# Designing a minibinder for a Ligilactobacillus MarR-family regulator

The target was a putative MarR-family transcriptional regulator from Ligilactobacillus.

Target sequence: MLDYSLNMSIDLTWFKCNMLYSRWAAKNGMGYPEMMVLYGLYAFKCSSQKEIAEHCGIVKQTVNTVVHDLEKHGLIEMTPSKTDKRSRIISLTDAGQAYAMEKIGPLLDTEKQICHQIGSDRISSAVETLDLFNVLFERNLNEV

Starting binder sequence: SELDDIIRDFLETGDREDLMRRMREFLKEFFAEDGFDNAEQLALDFMDGNSHFFEALFAVQAELQ

This is the structural model for those sequences.
């Protein structure tokens, strides 16, 4: 009865990808949530907990825990938003930038090497396909 | 693969307890390959952080009923 239909294949591929990223984080002395928050801040240039949660696919409570731990260690700072005084702008400190470069830089290099091995056309096509999947999924959620 | 077998068996049986138990042991072994003393906790944290996958799997199994 299981046919590993296209939709199950997508879900399983993400699951396996997350296994590998979690293992990479552990090998580099980080929890997966810490790695993803740093990835959001350093690579995606996220500046809020909401952006980090959305870009990195981790729940806001987990993001909040990590962000406060990073702040406690002087790796980030939070300042009030000019447009919403109840929200915080998150930025890497100089120490945080250096830490993120040490921890996330090699991950970005590894990802870049893998993408080059696969080829930019194939990577772009896969991204476009998954983006379309997400758009259609969101429409179906809104129409029901 | 072992992961494929775990998922296939769940889709056939609907046995959530068997799925979660076998998945935890599989992930524990996966993380232990690097010699980490905390492989079980890594497996539990991973499963907690990837609950959306299990919910999707539950939904697929329910459609097969």
């Amino acid at each position: 009865m299981l046919d590993y239909s296209l939709n199950m294949s997508i879900d399983l591929t993400w699951f396996k990808c997350n296994m590998l990223y979690s293992r990479w984080a552990a090998k580099n002395g980080m929890g997966y949530p810490e790695m993803m928050v740093l990835y959001g801040l350093y690579a995606f240039k996220c500046s809020s907990q909401k952006e980090i949660a959305e870009h990195c696919g981790i729940v806001k409570q987990t993001v909040n825990t990590v962000v406060h731990d990073l702040e406690k260690h002087g790796l980030i700072e939070m300042t009030p938003s000019k447009t919403d005084k109840r929200s915080r702008i998150i930025s890497l400190t100089d120490a945080g930038q250096a830490y993120a470069m040490e921890k996330i830089g090699p991950l970005l290099d590894t990802e870049k090497q893998i993408c080059h091995q696969i080829g930019s056309d194939r990577i772009s096509s896969a991204v476009e396909t998954l983006d379309l999947f997400n758009v259609l999924f969101e429409r179906n959620l809104n129409e029901v | 693969s072992e992961l494929d077998d775990i998922i296939r068996d769940f889709l056939e049986t609907g046995d959530r307890e068997d799925l979660m138990r076998r998945m935890r042991e599989f992930l524990k072994e996966f993380f232990a390959e690097d010699g980490f003393d905390n492989a079980e906790q890594l497996a539990l944290d991973f499963m907690d952080g990837n609950s959306h996958f299990f919910e999707a799997l539950f939904a697929v199994q329910a459609e097969l009923q």

Nothing here rests on a binding measurement; every structure and outcome was predicted.

## 1. G49R and V60R

The G49R/V60R variant was predicted to show stronger binding than the starting design, and it became the baseline. On binder helix 3, G49 had made no lasting contact, whereas R49 hydrogen-bonded to target N18 and S22 and rested against target Y32. Arginine is long enough to reach such polar side chains and can donate hydrogen bonds to them. Binder R60 met target M8, as the valine had. The new contacts suggested R49 as the source of the gain, although neither mutation was tested alone.

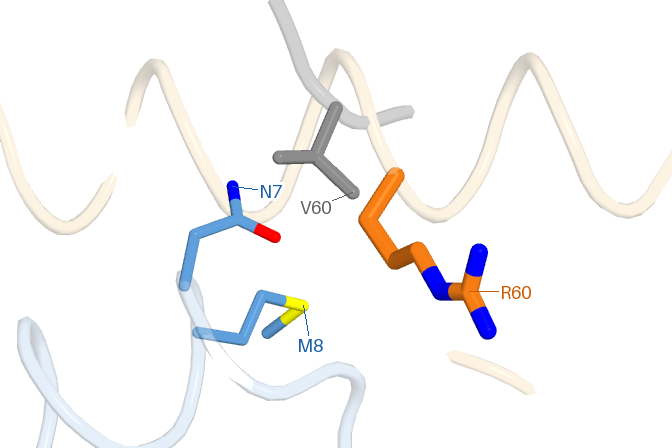
Binder V60R with target N7 and M8, showing the old side chain in gray, the new one in orange and target residues in blue. Throughout, dashed lines are the polar contacts of just the one model drawn; the text counts only contacts that most of the models share.

## 2. S1D and D4E

With S1D and D4E, predicted binding held steady. Binder position 1 had no stable contact in either form. On helix 1, D4 had only grazed the target, and the longer E4 formed a salt bridge with target K16. Such bridges often add little where water competes for the charges, which may have applied here. Neither mutation was kept.

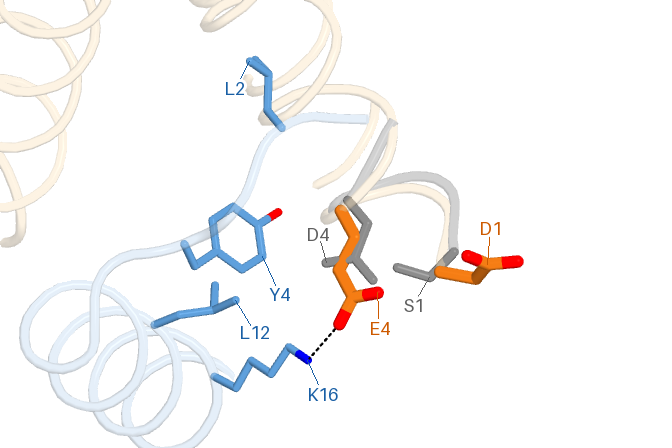
Binder D4E and S1D, shown with target L2, Y4, L12 and K16.

## 3. E33D and F36D

The E33D/F36D variant was expected to bind about as tightly as the baseline. On binder helix 2, position 33 traded a salt bridge with target R23 for one with target K27. Binder D34 also lost its bridge to R23, while the backbone of binder F30 gained a hydrogen bond to that arginine. In the binder loop, D36 gave up the ring's packing against target A26 and K27. Gains and losses may have cancelled, and the baseline stayed.

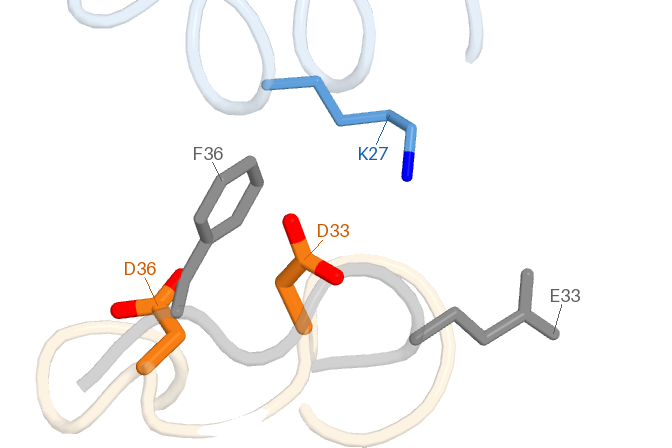
Binder E33D and F36D with target K27, the old binder overlaid on the new pose.

## 4. I7V and F36P

Next to the baseline, the I7V/F36P variant bound about equally well in the prediction. On binder helix 1, I7 had touched target L2 and Y4, and the smaller valine kept only Y4. Binder P36 lost the loop's contact with target A26 and K27, while binder D4 gained a salt bridge to target K16. The variant was not kept, but it again suggested that the ring at position 36 was dispensable.

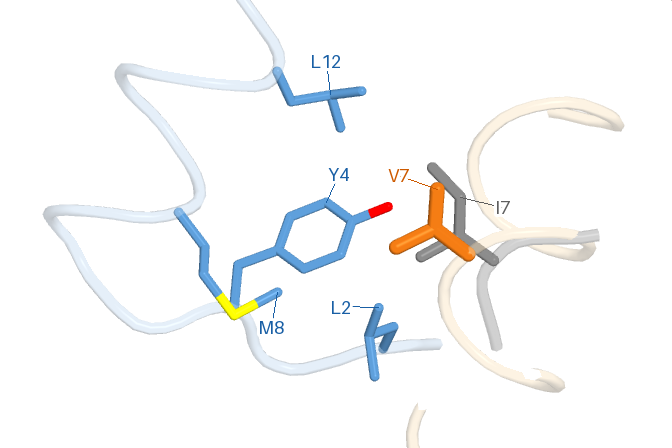
Binder I7V, shown with target L2, Y4, M8 and L12.

## 5. D4N and N50I

The D4N/N50I variant was predicted to show far weaker binding than the baseline. Binder position 4 remained marginal. On helix 3, N50 had lain against target F15 and hydrogen-bonded to target N18. Isoleucine touched target W14 and F15, but its side chain could not make that bond, and binder F54 lost contact with F15 as well. This site probably needed a polar partner more than extra hydrophobic surface. The variant was dropped.

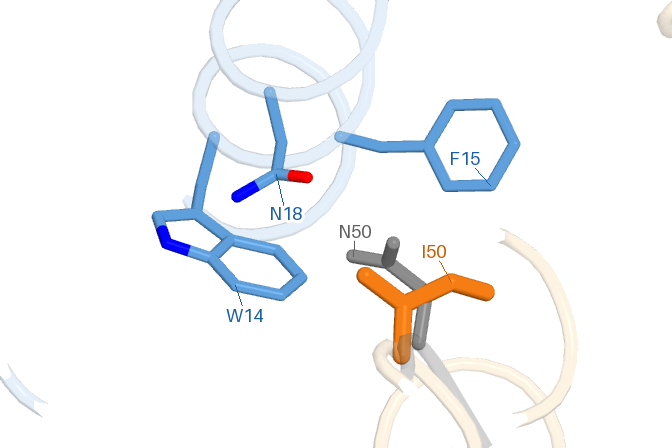
Binder N50I, shown with target W14, F15 and N18.

## 6. F36N and A56M

With F36N and A56M, predicted binding improved, and both joined R49 and R60 in the new baseline. On binder helix 3, A56 had scarcely reached target D11, whereas the longer methionine packed against it. In the loop, N36 only brushed target A26 and K27, where the phenylalanine had rested, but binder D34 now settled against target R23 and K27. Binder L57 lost its contact with target M8. The gain could have come from the methionine's reach, the adjustment beside the loop, or both.

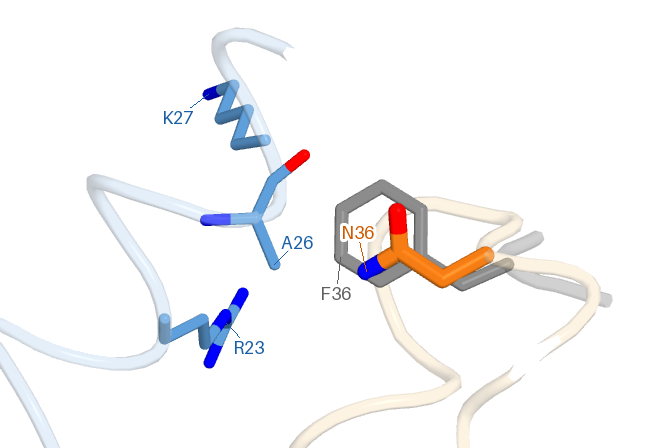
Binder F36N, shown with target R23, A26 and K27.

## 7. M23N and L64E

The M23N/L64E variant was expected to bind less tightly than the baseline. On binder helix 2, M23 had packed against target F15, which the shorter, polar asparagine hardly reached. Binder position 64 made no stable contact before or after. Losing nonpolar cover for the target's ring was the likelier cause, and neither mutation was kept.

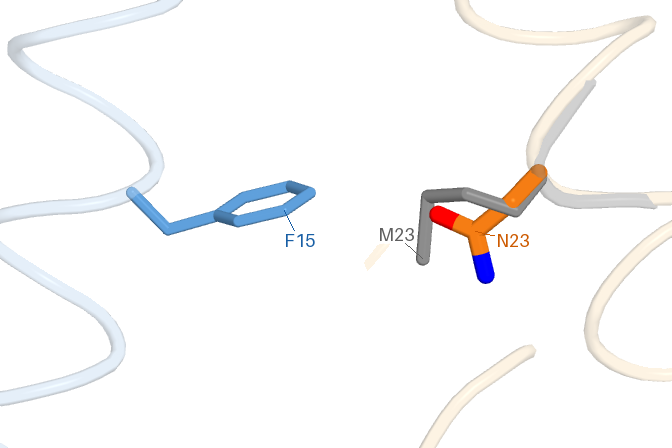
Binder M23N, shown with target F15.

## 8. N36L and F46V

Compared with the baseline, the N36L/F46V variant bound worse in the model and was set aside. On binder helix 3, F46 had spanned target F15, N18 and M19, but valine reached only F15. Binder L36 picked up target A26, and binder N50 packed against N18. However, binder L3 slipped off F15, and binder E33 and D34 stopped packing against target R23. Removing a large central side chain may have loosened the wider fit.

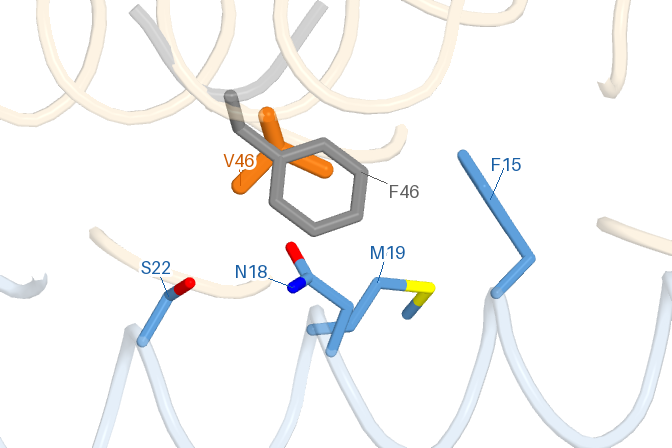
Binder F46V, shown with target F15, N18, M19 and S22.

## 9. D34E and L64F

Weaker binding than the baseline was predicted for the D34E/L64F variant. Binder E34 retained the aspartate's packing against target R23 and K27 and its salt bridge with R23. Binder F64, like the leucine, found no steady partner on the target. The contacts did not explain the loss, and the baseline stood.

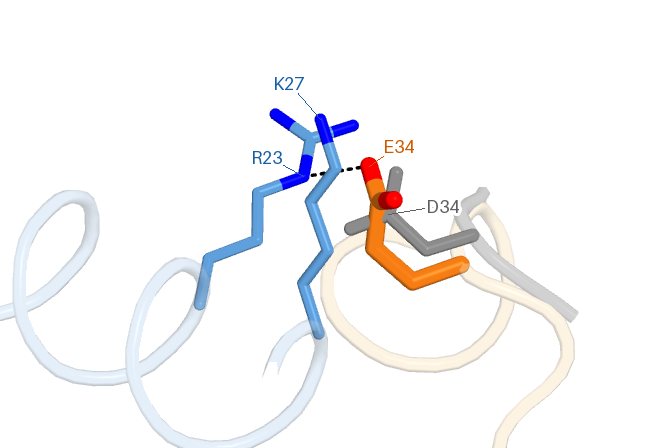
Binder D34E, shown with target R23 and K27.

## 10. F46Y and F53I

With F46Y and F53I, predicted binding weakened sharply. Binder Y46 kept the phenylalanine's contacts, added target S22 and hydrogen-bonded to the backbone of target F15 and M19. Further along helix 3, I53 kept target D11 and F15 but lost target L12, which binder I7 now touched. Binder R49 lost its hydrogen bond to target N18, and binder F54 left F15. Accommodating the hydroxyl may have disturbed neighboring interactions and compounded the loss of the ring at 53. Neither mutation was kept.

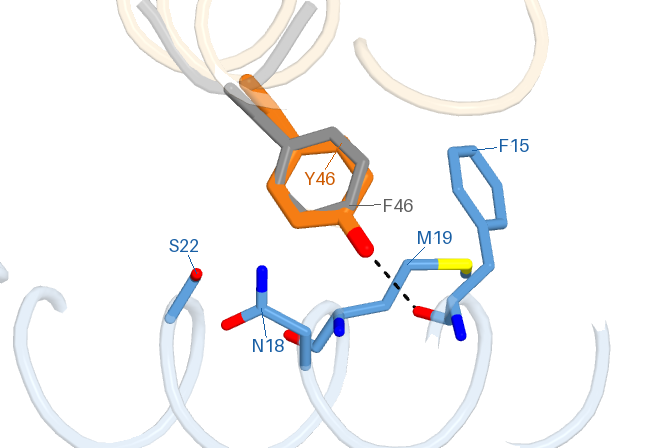
Binder F46Y, shown with target F15, N18, M19 and S22.

## 11. L3M and F53I

The L3M/F53I variant was expected to hold the target less tightly than the baseline and was dropped. On binder helix 1, M3 kept target F15 and K16 and added M19. Binder I53 again lost target L12, although binder I7 and M56 both gained contact with it. The repeated decline suggested that isoleucine was a poor substitute for F53, and the milder loss here hinted that F46Y had carried its own cost.

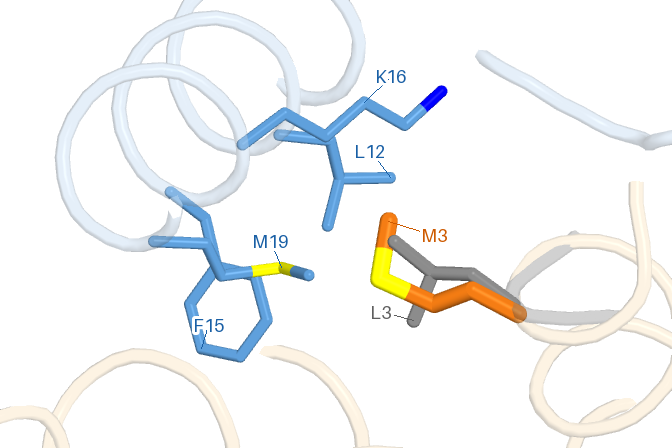
Binder L3M, shown with target L12, F15, K16 and M19.

## 12. D34S and R49I

Next to the baseline, the D34S/R49I variant bound far worse in the prediction. Binder I49 touched target P33 but gave up the arginine's hydrogen bonds to target N18 and S22 and its contact with target Y32. Binder S34 still met target R23, without the salt bridge or the contact with target K27. Each mutation removed polar interactions, so either could have driven the loss. The baseline was unchanged.

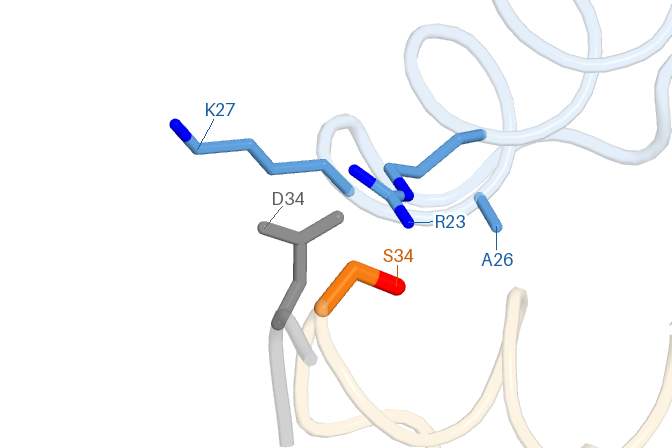
Binder D34S, shown with target R23, A26 and K27.

## 13. L27V and F54Y

The L27V/F54Y variant was predicted to show much weaker binding than the baseline and was discarded. On binder helix 2, L27 had rested on target M19, which the shorter valine only skimmed. Binder Y54 met target F15 just as the phenylalanine had. These modest contact changes did not fully explain so large a loss. Valine's lower helix propensity or an awkwardly buried tyrosine hydroxyl might have contributed.

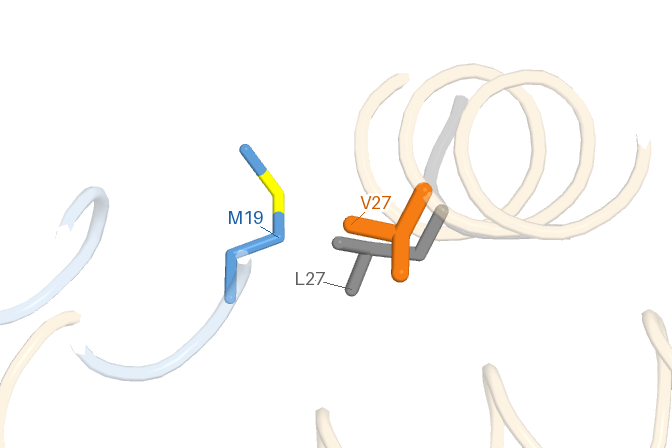
Binder L27V, shown with target M19.

## 14. F46K and F53W

With F46K and F53W, computed binding fell steeply. Binder F46 and F53 had together covered target D11, L12, F15, N18 and M19. The variant could not be placed reliably on the target, so its contacts were unknown. A charge in a largely nonpolar patch and a bulkier ring nearby were both plausible liabilities. Neither was carried forward.

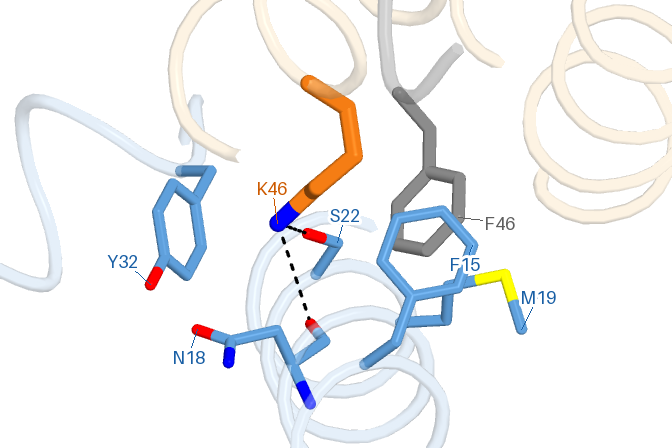
Binder F46K, shown with target F15, N18, M19, S22 and Y32.

## 15. L3F and R60F

The L3F/R60F variant was expected to bind less tightly than the baseline. Binder F3 kept target F15 and K16 and added L12, which binder I7 also reached. Binder R60 had by now only grazed target D3 and M8, whereas F60 packed against target Y4 and M8. The added contacts did not account for the decline, a reminder that more packing need not mean a better fit. The baseline stayed.

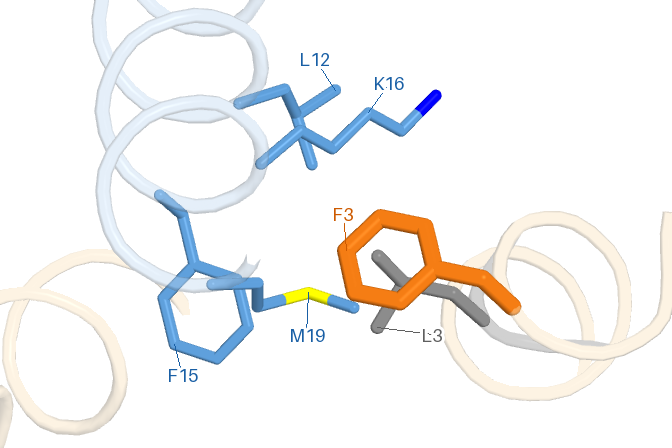
Binder L3F, shown with target L12, F15, K16 and M19.

## 16. F26D and F53S

Relative to the baseline, the F26D/F53S variant bound far worse in the model. On binder helix 2, D26 lost the ring's contact with target M19. Binder S53 hydrogen-bonded to target D11 and still touched target F15, but no longer reached target L12. The new bond was probably poor compensation for so much lost aromatic surface. The variant was not kept.

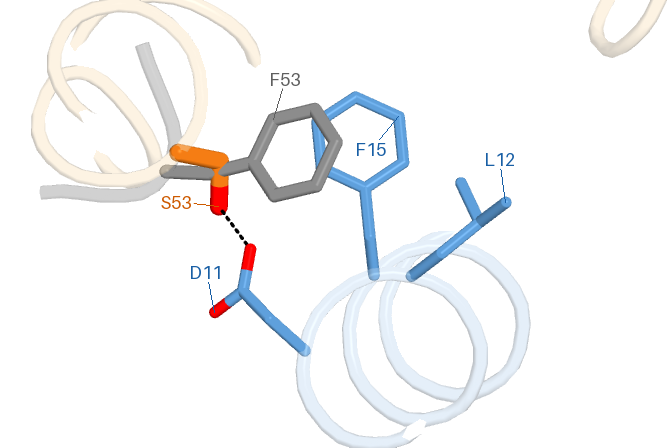
Binder F53S, shown with target D11, L12 and F15.

## 17. N50V and F53D

Far weaker binding than the baseline was predicted for the N50V/F53D variant. Both new side chains touched target F15, but binder V50 lost the hydrogen bond to target N18, and binder D53 lost target D11 and L12. Binder F54 and M56 also came away from F15 and D11, respectively. Repulsion between the new aspartate and target D11 may have added to the damage. Both mutations were dropped.

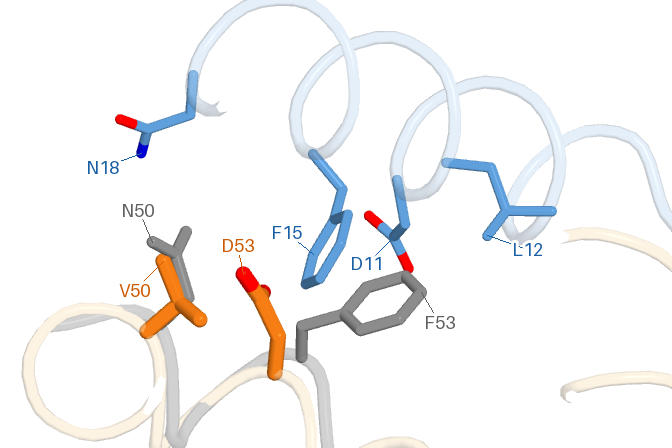
Binder F53D and N50V, shown with target D11, L12, F15 and N18.

## 18. F30L and M56F

With F30L and M56F, predicted binding weakened, so the baseline remained. On binder helix 2, L30 kept target M19 and R23 but lost L20. Binder F56 met target M8 instead of D11. Binder E33 and D34 stopped packing against target R23, and E33 lost its salt bridge too. The F30 ring may have helped position that arginine, although the change at 56 could also have mattered.

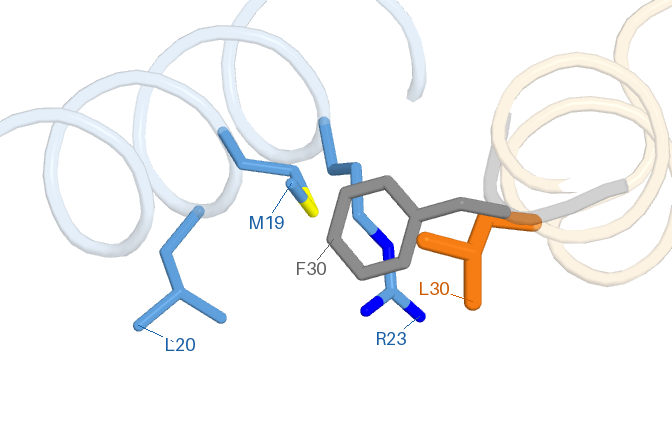
Binder F30L, shown with target M19, L20 and R23.

## The resulting design

The best design was variant 6, which carried F36N, G49R, A56M and V60R. It was predicted to bind far better than the starting design, and its interface was modelled with confidence.

Final binder sequence: SELDDIIRDFLETGDREDLMRRMREFLKEFFAEDGNDNAEQLALDFMDRNSHFFEMLFARQAELQ

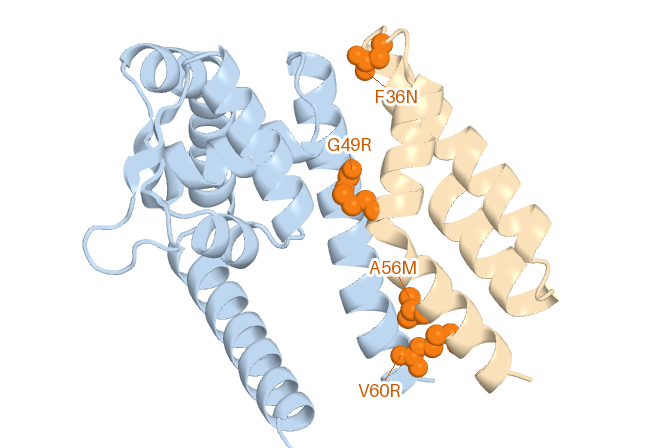
The whole final complex, with the target in pale blue, the binder in pale orange and side chains that differ from the start as orange spheres.

## What this target wants from a binder

The predictions favored a hydrophobic cradle around target F15 and M19. Binder L3, M23, F53 and F54 met F15, binder F26, L27 and F30 met M19, and binder F46 spanned both. Phenylalanine looked best at 46 and 53, since every variant that replaced either fared worse. Mutations always came in pairs, so such single-position preferences remained inferences.

Beside this cradle, the predictions favored matched polar partners: arginine at binder position 49 for target N18 and S22, asparagine at 50 for N18, and acidic side chains at 33 and 34 for target R23. Methionine at binder position 56 appeared to suit the surface at target D11, while loop position 36 tolerated several kinds of side chain.

The changes to avoid, on these predictions, were shortening the central hydrophobic side chains, adding charges or hydroxyls among them, and making binder positions 49 or 50 nonpolar. Variants that added aromatic rings at binder positions 3, 56, 60 or 64 were also disfavored.